The target was the toxin CcdB from Comamonadaceae: MGRYDVYQNPEKSEHRHTPFVLDIQNDHLEAVETRLVIPLRDARSHGMRLERVHPSFRIQEREVVLDTPTMATFPRSWLRSPIASLRGEQHQIQDALDALFGSY

The starting binder was an antibody Fv, with a heavy chain (HC) and a light chain (LC): VH: EVQLVQSGAEVKKPGESLKISCKGSGYTSTFYSIAWVRQMPGKGLEWMGMIFMELLMTRYSPSFQGQVTISADKSITTAYLQWSSLKASDTAMYYCARLVGFFHKIELYWGQGTLVTVSS VL: DIVMTQTPLSSPVTLGQPASISCRSSQSLVNLGGDNSLSWLQQRPGQPPRLLIYKASNRFSGVPDRFSGSGAGTDFTLKISRVEAEDVGVYYCMQALIPPYTFGGGTKVEIK

Folding the sequences together gives this model.
Amino acid sequence: MGRYDVYQNPEKSEHRHTPFVLDIQNDHLEAVETRLVIPLRDARSHGMRLERVHPSFRIQEREVVLDTPTMATFPRSWLRSPIASLRGEQHQIQDALDALFGSY
Amino acid sequence: EVQLVQSGAEVKKPGESLKISCKGSGYTSTFYSIAWVRQMPGKGLEWMGMIFMELLMTRYSPSFQGQVTISADKSITTAYLQWSSLKASDTAMYYCARLVGFFHKIELYWGQGTLVTVSS
Amino acid sequence: DIVMTQTPLSSPVTLGQPASISCRSSQSLVNLGGDNSLSWLQQRPGQPPRLLIYKASNRFSGVPDRFSGSGAGTDFTLKISRVEAEDVGVYYCMQALIPPYTFGGGTKVEIK
């Protein structure tokens, strides 16, 4: 699959707080063995949140928050079957990245 | 292994332009940031800004916004710090640092530093 | 911007004795994953900084176990259990919760 696909977090011990990860890897790098991901945290999480940087979404009846500052890379093999897509929300995700990095 | 090699020391005069470089090796992923950090003589560390290499997005500390330009050429894994017009107060050591966030681990590697001296 | 305040500014210590460095942030450094986004750096004389501790308490690869970090939220501590001659230098805390990333003012550890 591709950019903006949502996967269940492969780290099962984290599912209460971090049920999903969002793939934001650029699609033209399909041959890369790793994917750039951002955690999707359960909306009840008790950490620092800035509304524009940390947008919220609904995935499979769960309210989640994009933890944009905590990007990571995963081995491609850990991301097997996407469970949803946030492609329809790509502008909100891009706005979060712009808010974090201040691209002007 | 992972290495950041910065361009050599510079001796410049006020008003001159300068572009210094930070070339990385020992990794193939473009998922990382290159930060620039200033250390004035005898002083602490100051975060100037960064570039996220995958997206070429930049963020500046307010103190450095408009004072320098951070850029990169990801085809050669190189980041740059650039002044259009140097001041004597720009005399400092400049470090680049590579920040990579893995899900459970953070990696931070530093270049050797570039000494910039600006004097008449 | 998140302000990072370190104490003490200077920590002269007898070789083989412990050292303790405090860092306080102007706001909580806990991210949405529950991690404290606080790192400790060491800068030996004439050298670039290096990472010692990340996420408040995790030693980076190759860092001796005499270095330990603790704390949460806004208050953090770096401890050196037995100071060695090679530990002389300046120590910085750094927040990486959200850009602009910021450093503490540094703590100089020296042998008295």

At the site, the heavy chain met a hydrophobic patch formed by target Leu36, Met71 and Phe101, bordered by polar Gln25 and Thr73. The light chain lay against the target loop carrying Met48. Binder residues are marked HC or LC, and all others belong to the target. Numbering is sequential along each chain. All structures and outcomes were computed, and none was measured.

Round 1 combined HC p.Phe31Trp, p.Leu55Ile and p.Thr58Ser. HC Phe31 had rested against Leu36, Met71, Ala72 and Thr73, while the other two only grazed the target's C-terminal region. Per the model, the combination probably impaired recognition. No reliable pose emerged, so the cause remained unclear.

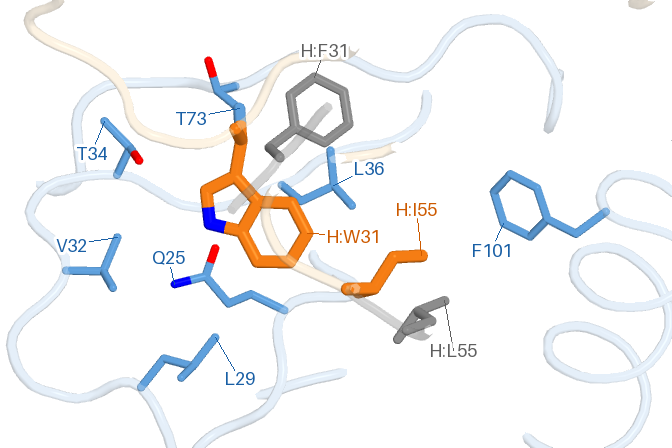
HC p.Phe31Trp and p.Leu55Ile near Leu36, Thr73 and Phe101, with old side chains gray, new ones orange and target residues blue. These views use one predicted model apiece and draw its polar contacts as dashes; the description keeps to bonds found in a majority of the models.

Round 2 tried HC p.Phe31Asn alone, exchanging that same ring for a small amide. The model indicated lower affinity and could not place the binder with confidence. The starting design may have depended on the ring's hydrophobic contact.

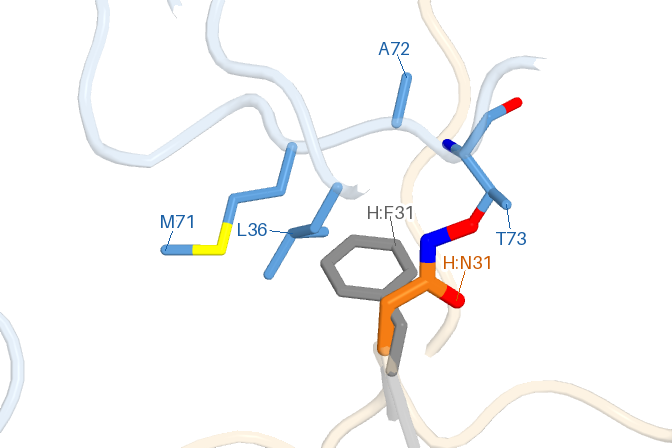
HC p.Phe31Asn beside target Leu36, Met71, Ala72 and Thr73.

Round 3 made HC p.Phe52Leu in CDR-H2, where the ring had touched Leu36, Met71 and Phe101. With leucine introduced, predicted affinity rose sharply, and this variant became the current lead. Leucine kept the Met71 and Phe101 contacts, while LC Leu32 gained Ser45 and LC Ile98 traded Leu50 for Leu100. A smaller hydrophobic side chain probably let the whole Fv settle more comfortably.

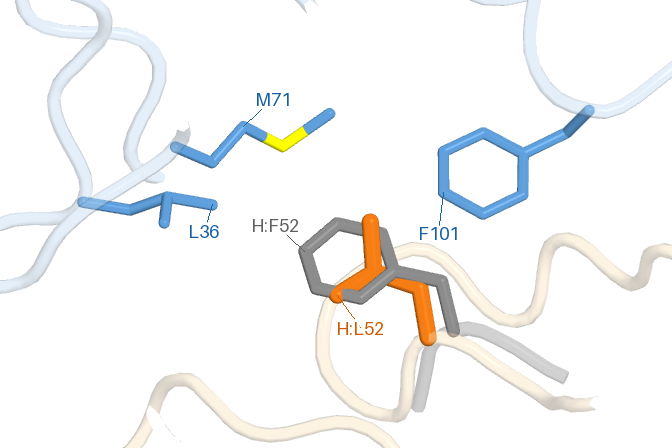
HC p.Phe52Leu among target Leu36, Met71 and Phe101.

Round 4 joined HC p.Phe31Arg to LC p.Leu32Tyr and p.Leu97Phe. HC Phe31 had touched Leu36, Met71 and Ala72, and LC Leu97 had touched Met48. LC Leu32 had nestled among Arg41, Ser45, Gly47, His54, Val65 and Asp67. The variant was predicted to bind much less readily. Its pose was uncertain, although crowding around LC position 32 was one plausible cause.

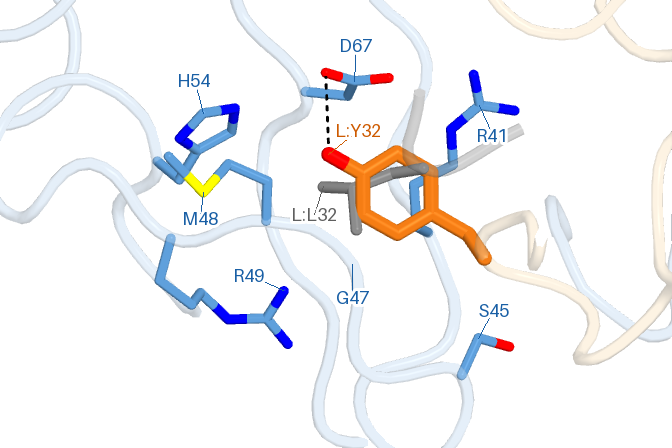
LC p.Leu32Tyr with target Arg41, Ser45, His54 and Asp67.

Round 5 brought together HC p.Phe31Asn, HC p.Glu54Phe and LC p.Ala96Ile. HC Phe31 had lain on the hydrophobic patch, HC Glu54 had hydrogen-bonded to Gln25 and Asn26, and LC Ala96 had made no lasting contact. Predicted binding moved upward, and all three replacements entered the current lead.

HC Asn31 hydrogen-bonded to Gln25 and Thr34, and through its backbone to Thr73. HC Phe54 lay against Ile24, Gln25, Asn26 and Leu36, while LC Ile96 still lacked a steady partner. Since the same asparagine had lost in round 2, its value probably depended on its neighbors, though no single replacement could be credited.

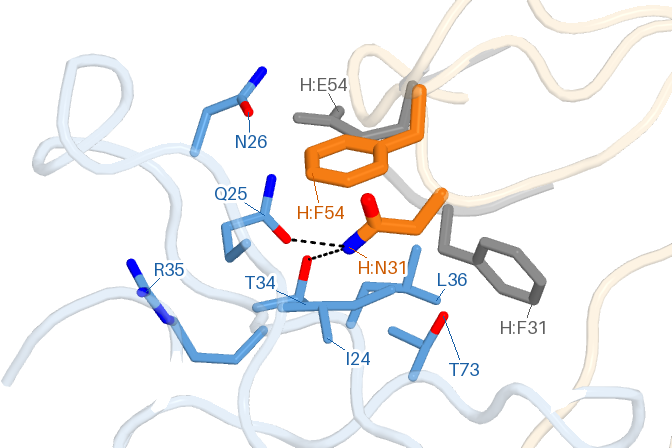
HC p.Glu54Phe and p.Phe31Asn near target Gln25, Asn26, Thr34 and Leu36.

Round 6 tested HC p.Asn31Met, HC p.Leu52Trp and LC p.Leu32His. The old residues had supplied, respectively, the new hydrogen bonds, contact with Met71 and Phe101, and the fit beside His54. Predicted affinity went down steeply. There was no dependable pose, but tryptophan may have been too bulky where leucine had already outperformed phenylalanine.

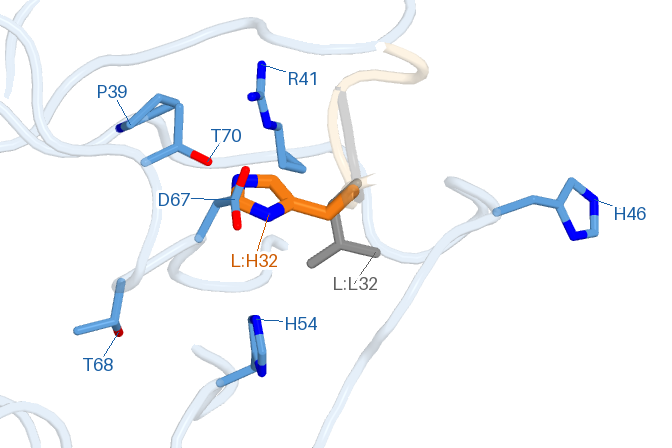
LC p.Leu32His, laid onto the earlier design's pose, near target Arg41, His54 and Asp67.

Round 7 made HC p.Ser29Val with LC p.Gly33Ser and p.Ile98Leu. The serine had brushed Thr34, the glycine had skimmed His17, Arg41 and Asp67, and the isoleucine had contacted Met48 and Leu100. Per the model, recognition was probably severely impaired. LC Leu98 reached Leu50 instead of Leu100, HC Asn31 lost its bond to Thr73, and LC Leu32 lost Ser45. These modest replacements may have shifted both chains.

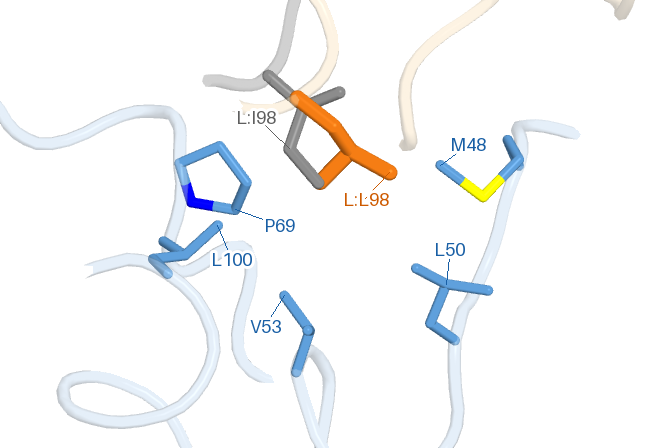
LC p.Ile98Leu with target Met48, Leu50 and Leu100.

Round 8 paired HC p.Ser29Phe, at the edge near Thr34, with HC p.Arg59Glu. The arginine had hydrogen-bonded to the Leu100 backbone and leaned on Phe101. The model suggested greatly lowered affinity and gave no trustworthy pose. Glutamate cannot donate a hydrogen bond to a backbone carbonyl as arginine can, which may have contributed.

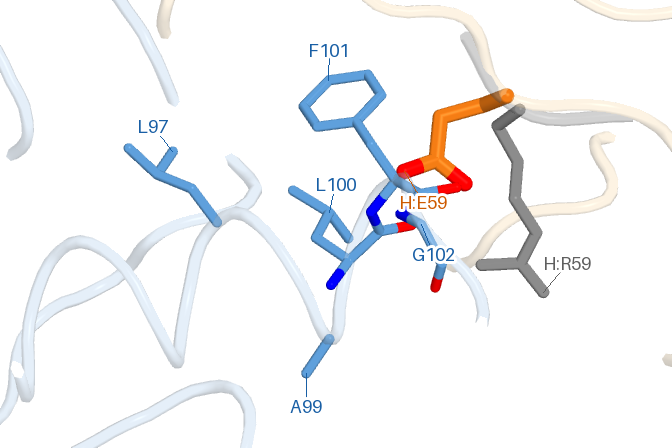
HC p.Arg59Glu, laid onto the earlier design's pose, beside target Leu100 and Phe101.

Round 9 tried HC p.Phe54Tyr and p.Gly101Phe. The phenylalanine had covered Ile24 through Asn26 and Leu36, and the glycine had shared a backbone hydrogen bond with Thr73. With both introduced, predicted affinity held about steady, and the current lead was retained. HC Tyr54 bonded to the Asn26 backbone but left Ile24, while HC Phe101 kept the Thr73 bond and touched Ala72. Gains and losses may have balanced.

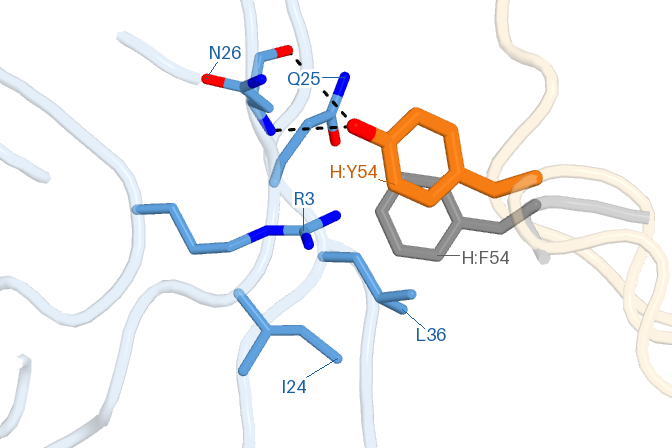
HC p.Phe54Tyr near target Ile24, Gln25, Asn26 and Leu36.

Round 10 combined HC p.Asn31Phe, p.Met57Arg and p.Gly101Asn. The asparagine had bonded to Gln25, Thr34 and Thr73, and the glycine to Thr73. The methionine had lain along helical Leu97, Asp98 and Phe101. This variant was expected to bind far less readily. HC Arg57 formed a salt bridge with Asp98, but the hydrogen bonds at HC positions 31 and 101 disappeared, perhaps outweighing it.

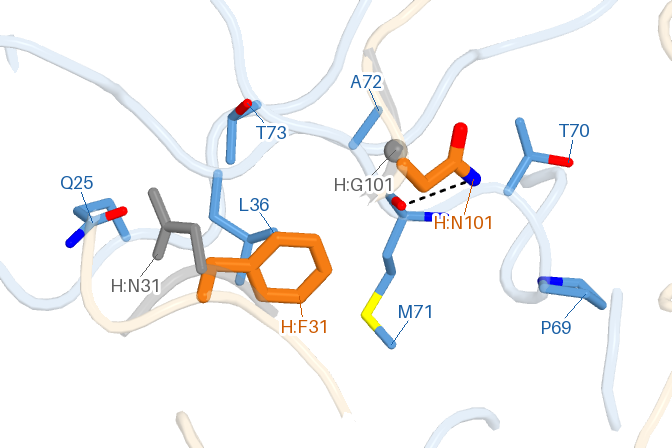
HC p.Asn31Phe and p.Gly101Asn around target Leu36, Met71 and Thr73.

Round 11 made HC p.Phe54Tyr, HC p.Thr58Tyr and LC p.Pro99Ala. The phenylalanine had covered the Gln25 region, the threonine had grazed Phe101 and Gly102, and the proline had rested on Leu100. The predicted direction of binding was downward. HC Tyr54 kept only Gln25, HC Tyr58 added nothing, and LC Ala99 lost Leu100. Thinner hydrophobic packing was a likely cause.

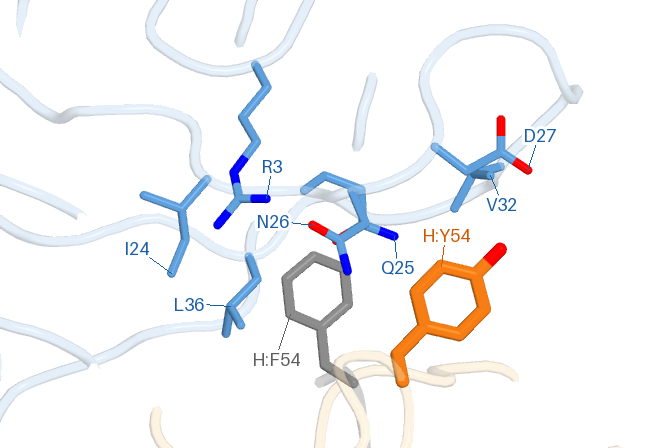
HC p.Phe54Tyr with target Gln25, Asn26 and Leu36.

Round 12 isolated LC p.Gly33Leu in CDR-L1, where glycine had skimmed His17, Arg41 and Asp67. Predicted affinity dropped a long way, and no convincing pose remained. The loop probably needed glycine's small size or its unusual backbone freedom.

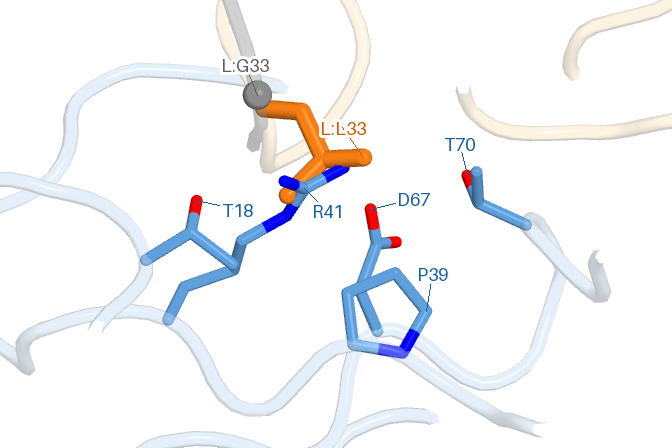
LC p.Gly33Leu, laid onto the earlier design's pose, near target Arg41 and Asp67.

Round 13 tested HC p.Ser29Thr, HC p.Asn31Tyr and LC p.Leu32Trp. The serine had brushed Thr34, the asparagine had bonded to the polar border, and the leucine had sat between Arg41 and His54. Per the model, recognition probably suffered greatly. The binder could not be placed reliably, and either large ring might have been hard to accommodate.

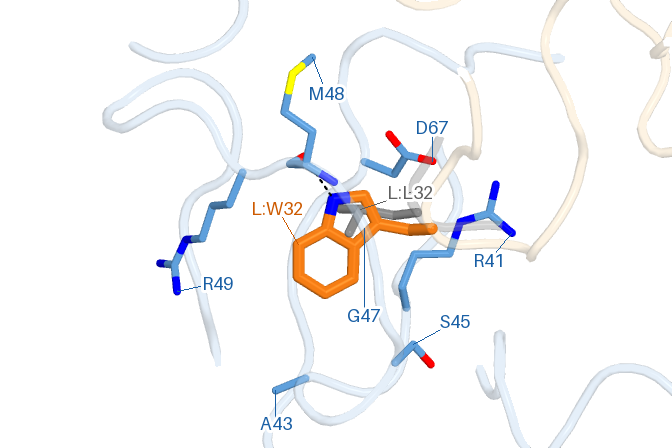
LC p.Leu32Trp among target Arg41, Ser45, Met48 and Asp67.

Round 14 made HC p.Asn31Leu, p.Phe54Met and p.His104Asn. The first two old residues had met Gln25 and Leu36, and the histidine had hydrogen-bonded to Glu14. The model pointed to lower affinity. HC Leu31 retained only Leu36, HC Met54 touched Gln25 and Leu29, and HC Asn104 scarcely reached Glu14. The missing hydrogen bonds offered a plausible explanation.

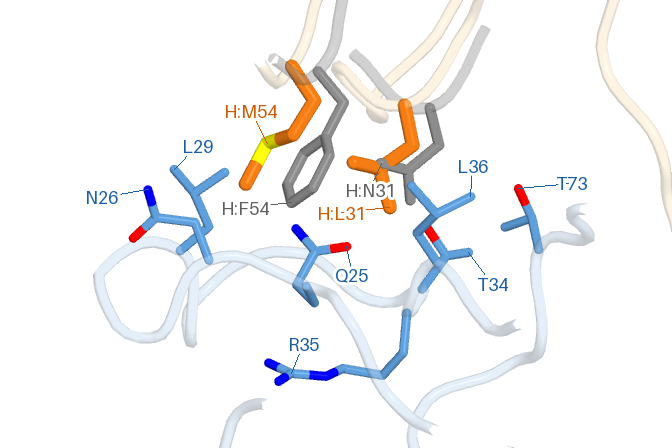
HC p.Asn31Leu and p.Phe54Met near target Gln25, Leu29, Thr34 and Leu36.

Round 15 paired HC p.Phe54Glu with HC p.Val100Gln in CDR-H3. The ring had lain across the Gln25 region, and the valine had only just reached Thr73. With these introduced, predicted affinity rose, and both passed into the current lead. HC Glu54 again hydrogen-bonded to Gln25 and Asn26. HC Gln100 bonded to Thr73, HC Gly101 gained a further backbone bond there, and HC Leu52 reached Leu36. Better pairing with the polar border probably helped, although neither replacement was tested alone.

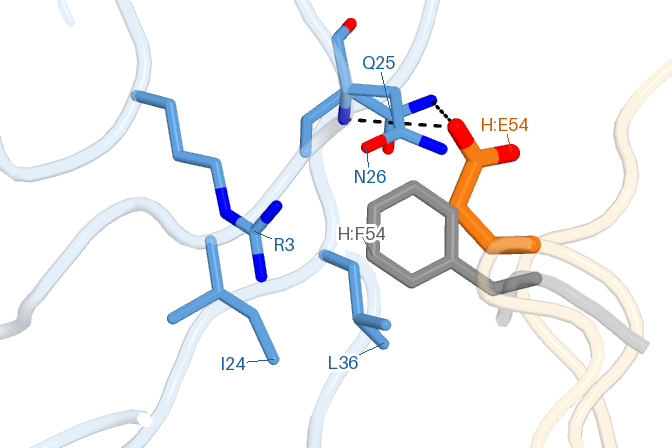
HC p.Phe54Glu beside target Gln25, Asn26 and Leu36.

Round 16 tried HC p.Phe103Tyr, HC p.His104Tyr and LC p.Gly34Leu. The phenylalanine had sat among Asn9, Glu11, Glu14, Phe74 and Trp78. The histidine had by then only brushed Glu11 and Glu14, and the glycine had lacked a steady contact. The variant was predicted to bind far less readily. Without a reliable pose, the contacts could not explain why.

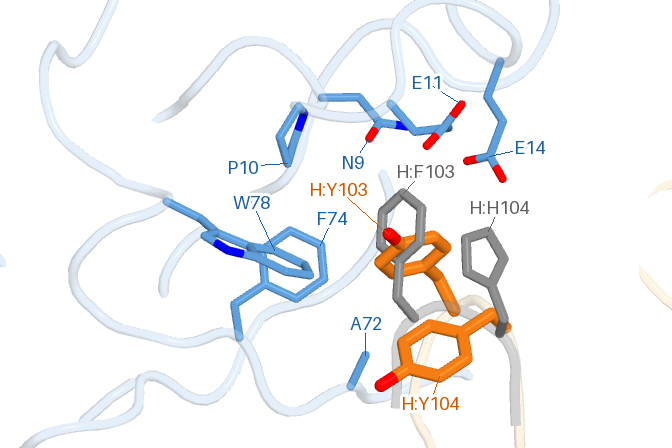
HC p.Phe103Tyr and p.His104Tyr, laid onto the earlier design's pose, near target Glu14, Phe74 and Trp78.

Round 17 combined HC p.Leu52Ile and LC p.Gly33Tyr. The leucine had touched Leu36, Met71 and Phe101, and the glycine had grazed Arg41 and Asp67. Predicted binding turned sharply downward. LC Tyr33 hydrogen-bonded to Glu14 and met His17 and Arg41, but HC Ile52 lost Leu36, HC Gly101 lost its added bond to Thr73, and LC Leu32 lost Ser45. The new contacts may have come at the expense of the wider fit.

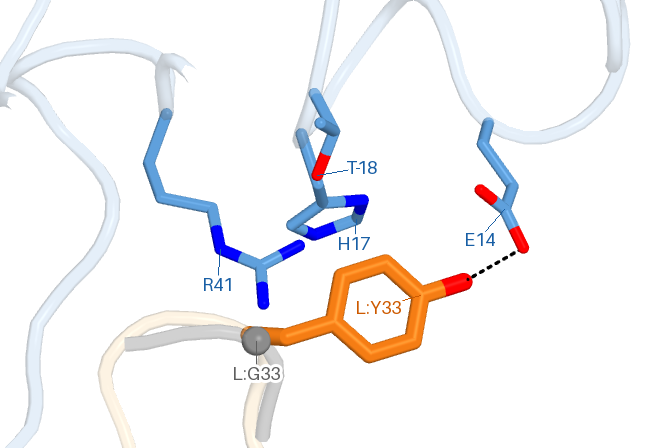
LC p.Gly33Tyr with target Glu14, His17 and Arg41.

The best design overall came from round 15 and was predicted to bind far better than the start. It carried HC p.Phe31Asn, p.Phe52Leu and p.Val100Gln, plus LC p.Ala96Ile, with HC position 54 back at its original glutamate.

Its sequence was: VH: EVQLVQSGAEVKKPGESLKISCKGSGYTSTNYSIAWVRQMPGKGLEWMGMILMELLMTRYSPSFQGQVTISADKSITTAYLQWSSLKASDTAMYYCARLQGFFHKIELYWGQGTLVTVSS VL: DIVMTQTPLSSPVTLGQPASISCRSSQSLVNLGGDNSLSWLQQRPGQPPRLLIYKASNRFSGVPDRFSGSGAGTDFTLKISRVEAEDVGVYYCMQILIPPYTFGGGTKVEIK

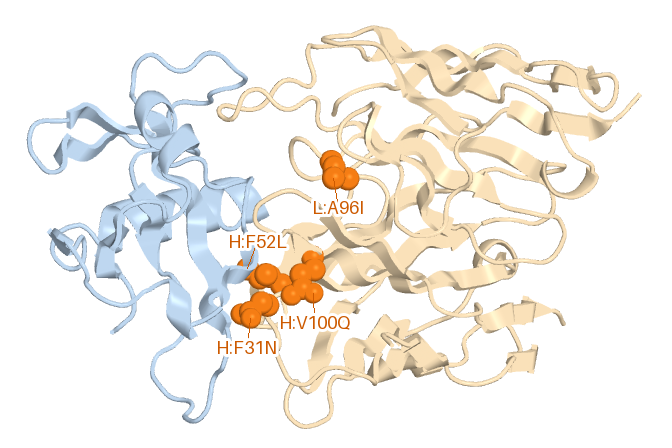
The final complex, with the target pale blue, the binder pale orange and side chains that differ from the start as orange spheres.

The predictions favored compact hydrophobic contacts surrounded by hydrogen bonds. At the center, HC Leu52 suited the patch of Leu36, Met71 and Phe101 better than phenylalanine did, while HC Met50, HC Met57 and HC Arg59 also enclosed Phe101. Along the border, the favored combination was polar: HC Asn31 and HC Glu54 facing Gln25 and its neighbors, with HC Gln100 and the HC Gly101 backbone facing Thr73. HC Phe103 supplied a ring beside Phe74 and Trp78. Aliphatic LC Leu32 fitted beside His54, and LC Leu97, LC Ile98 and LC Pro99 together covered Met48 and Leu100.

The predictions most directly disfavored bulk in place of LC Gly33. Evidence from combined replacements also argued against aromatic residues at LC position 32, tryptophan or isoleucine at HC position 52, an acid at HC position 59, and new contacts gained at the cost of the hydrogen bonds to Thr73.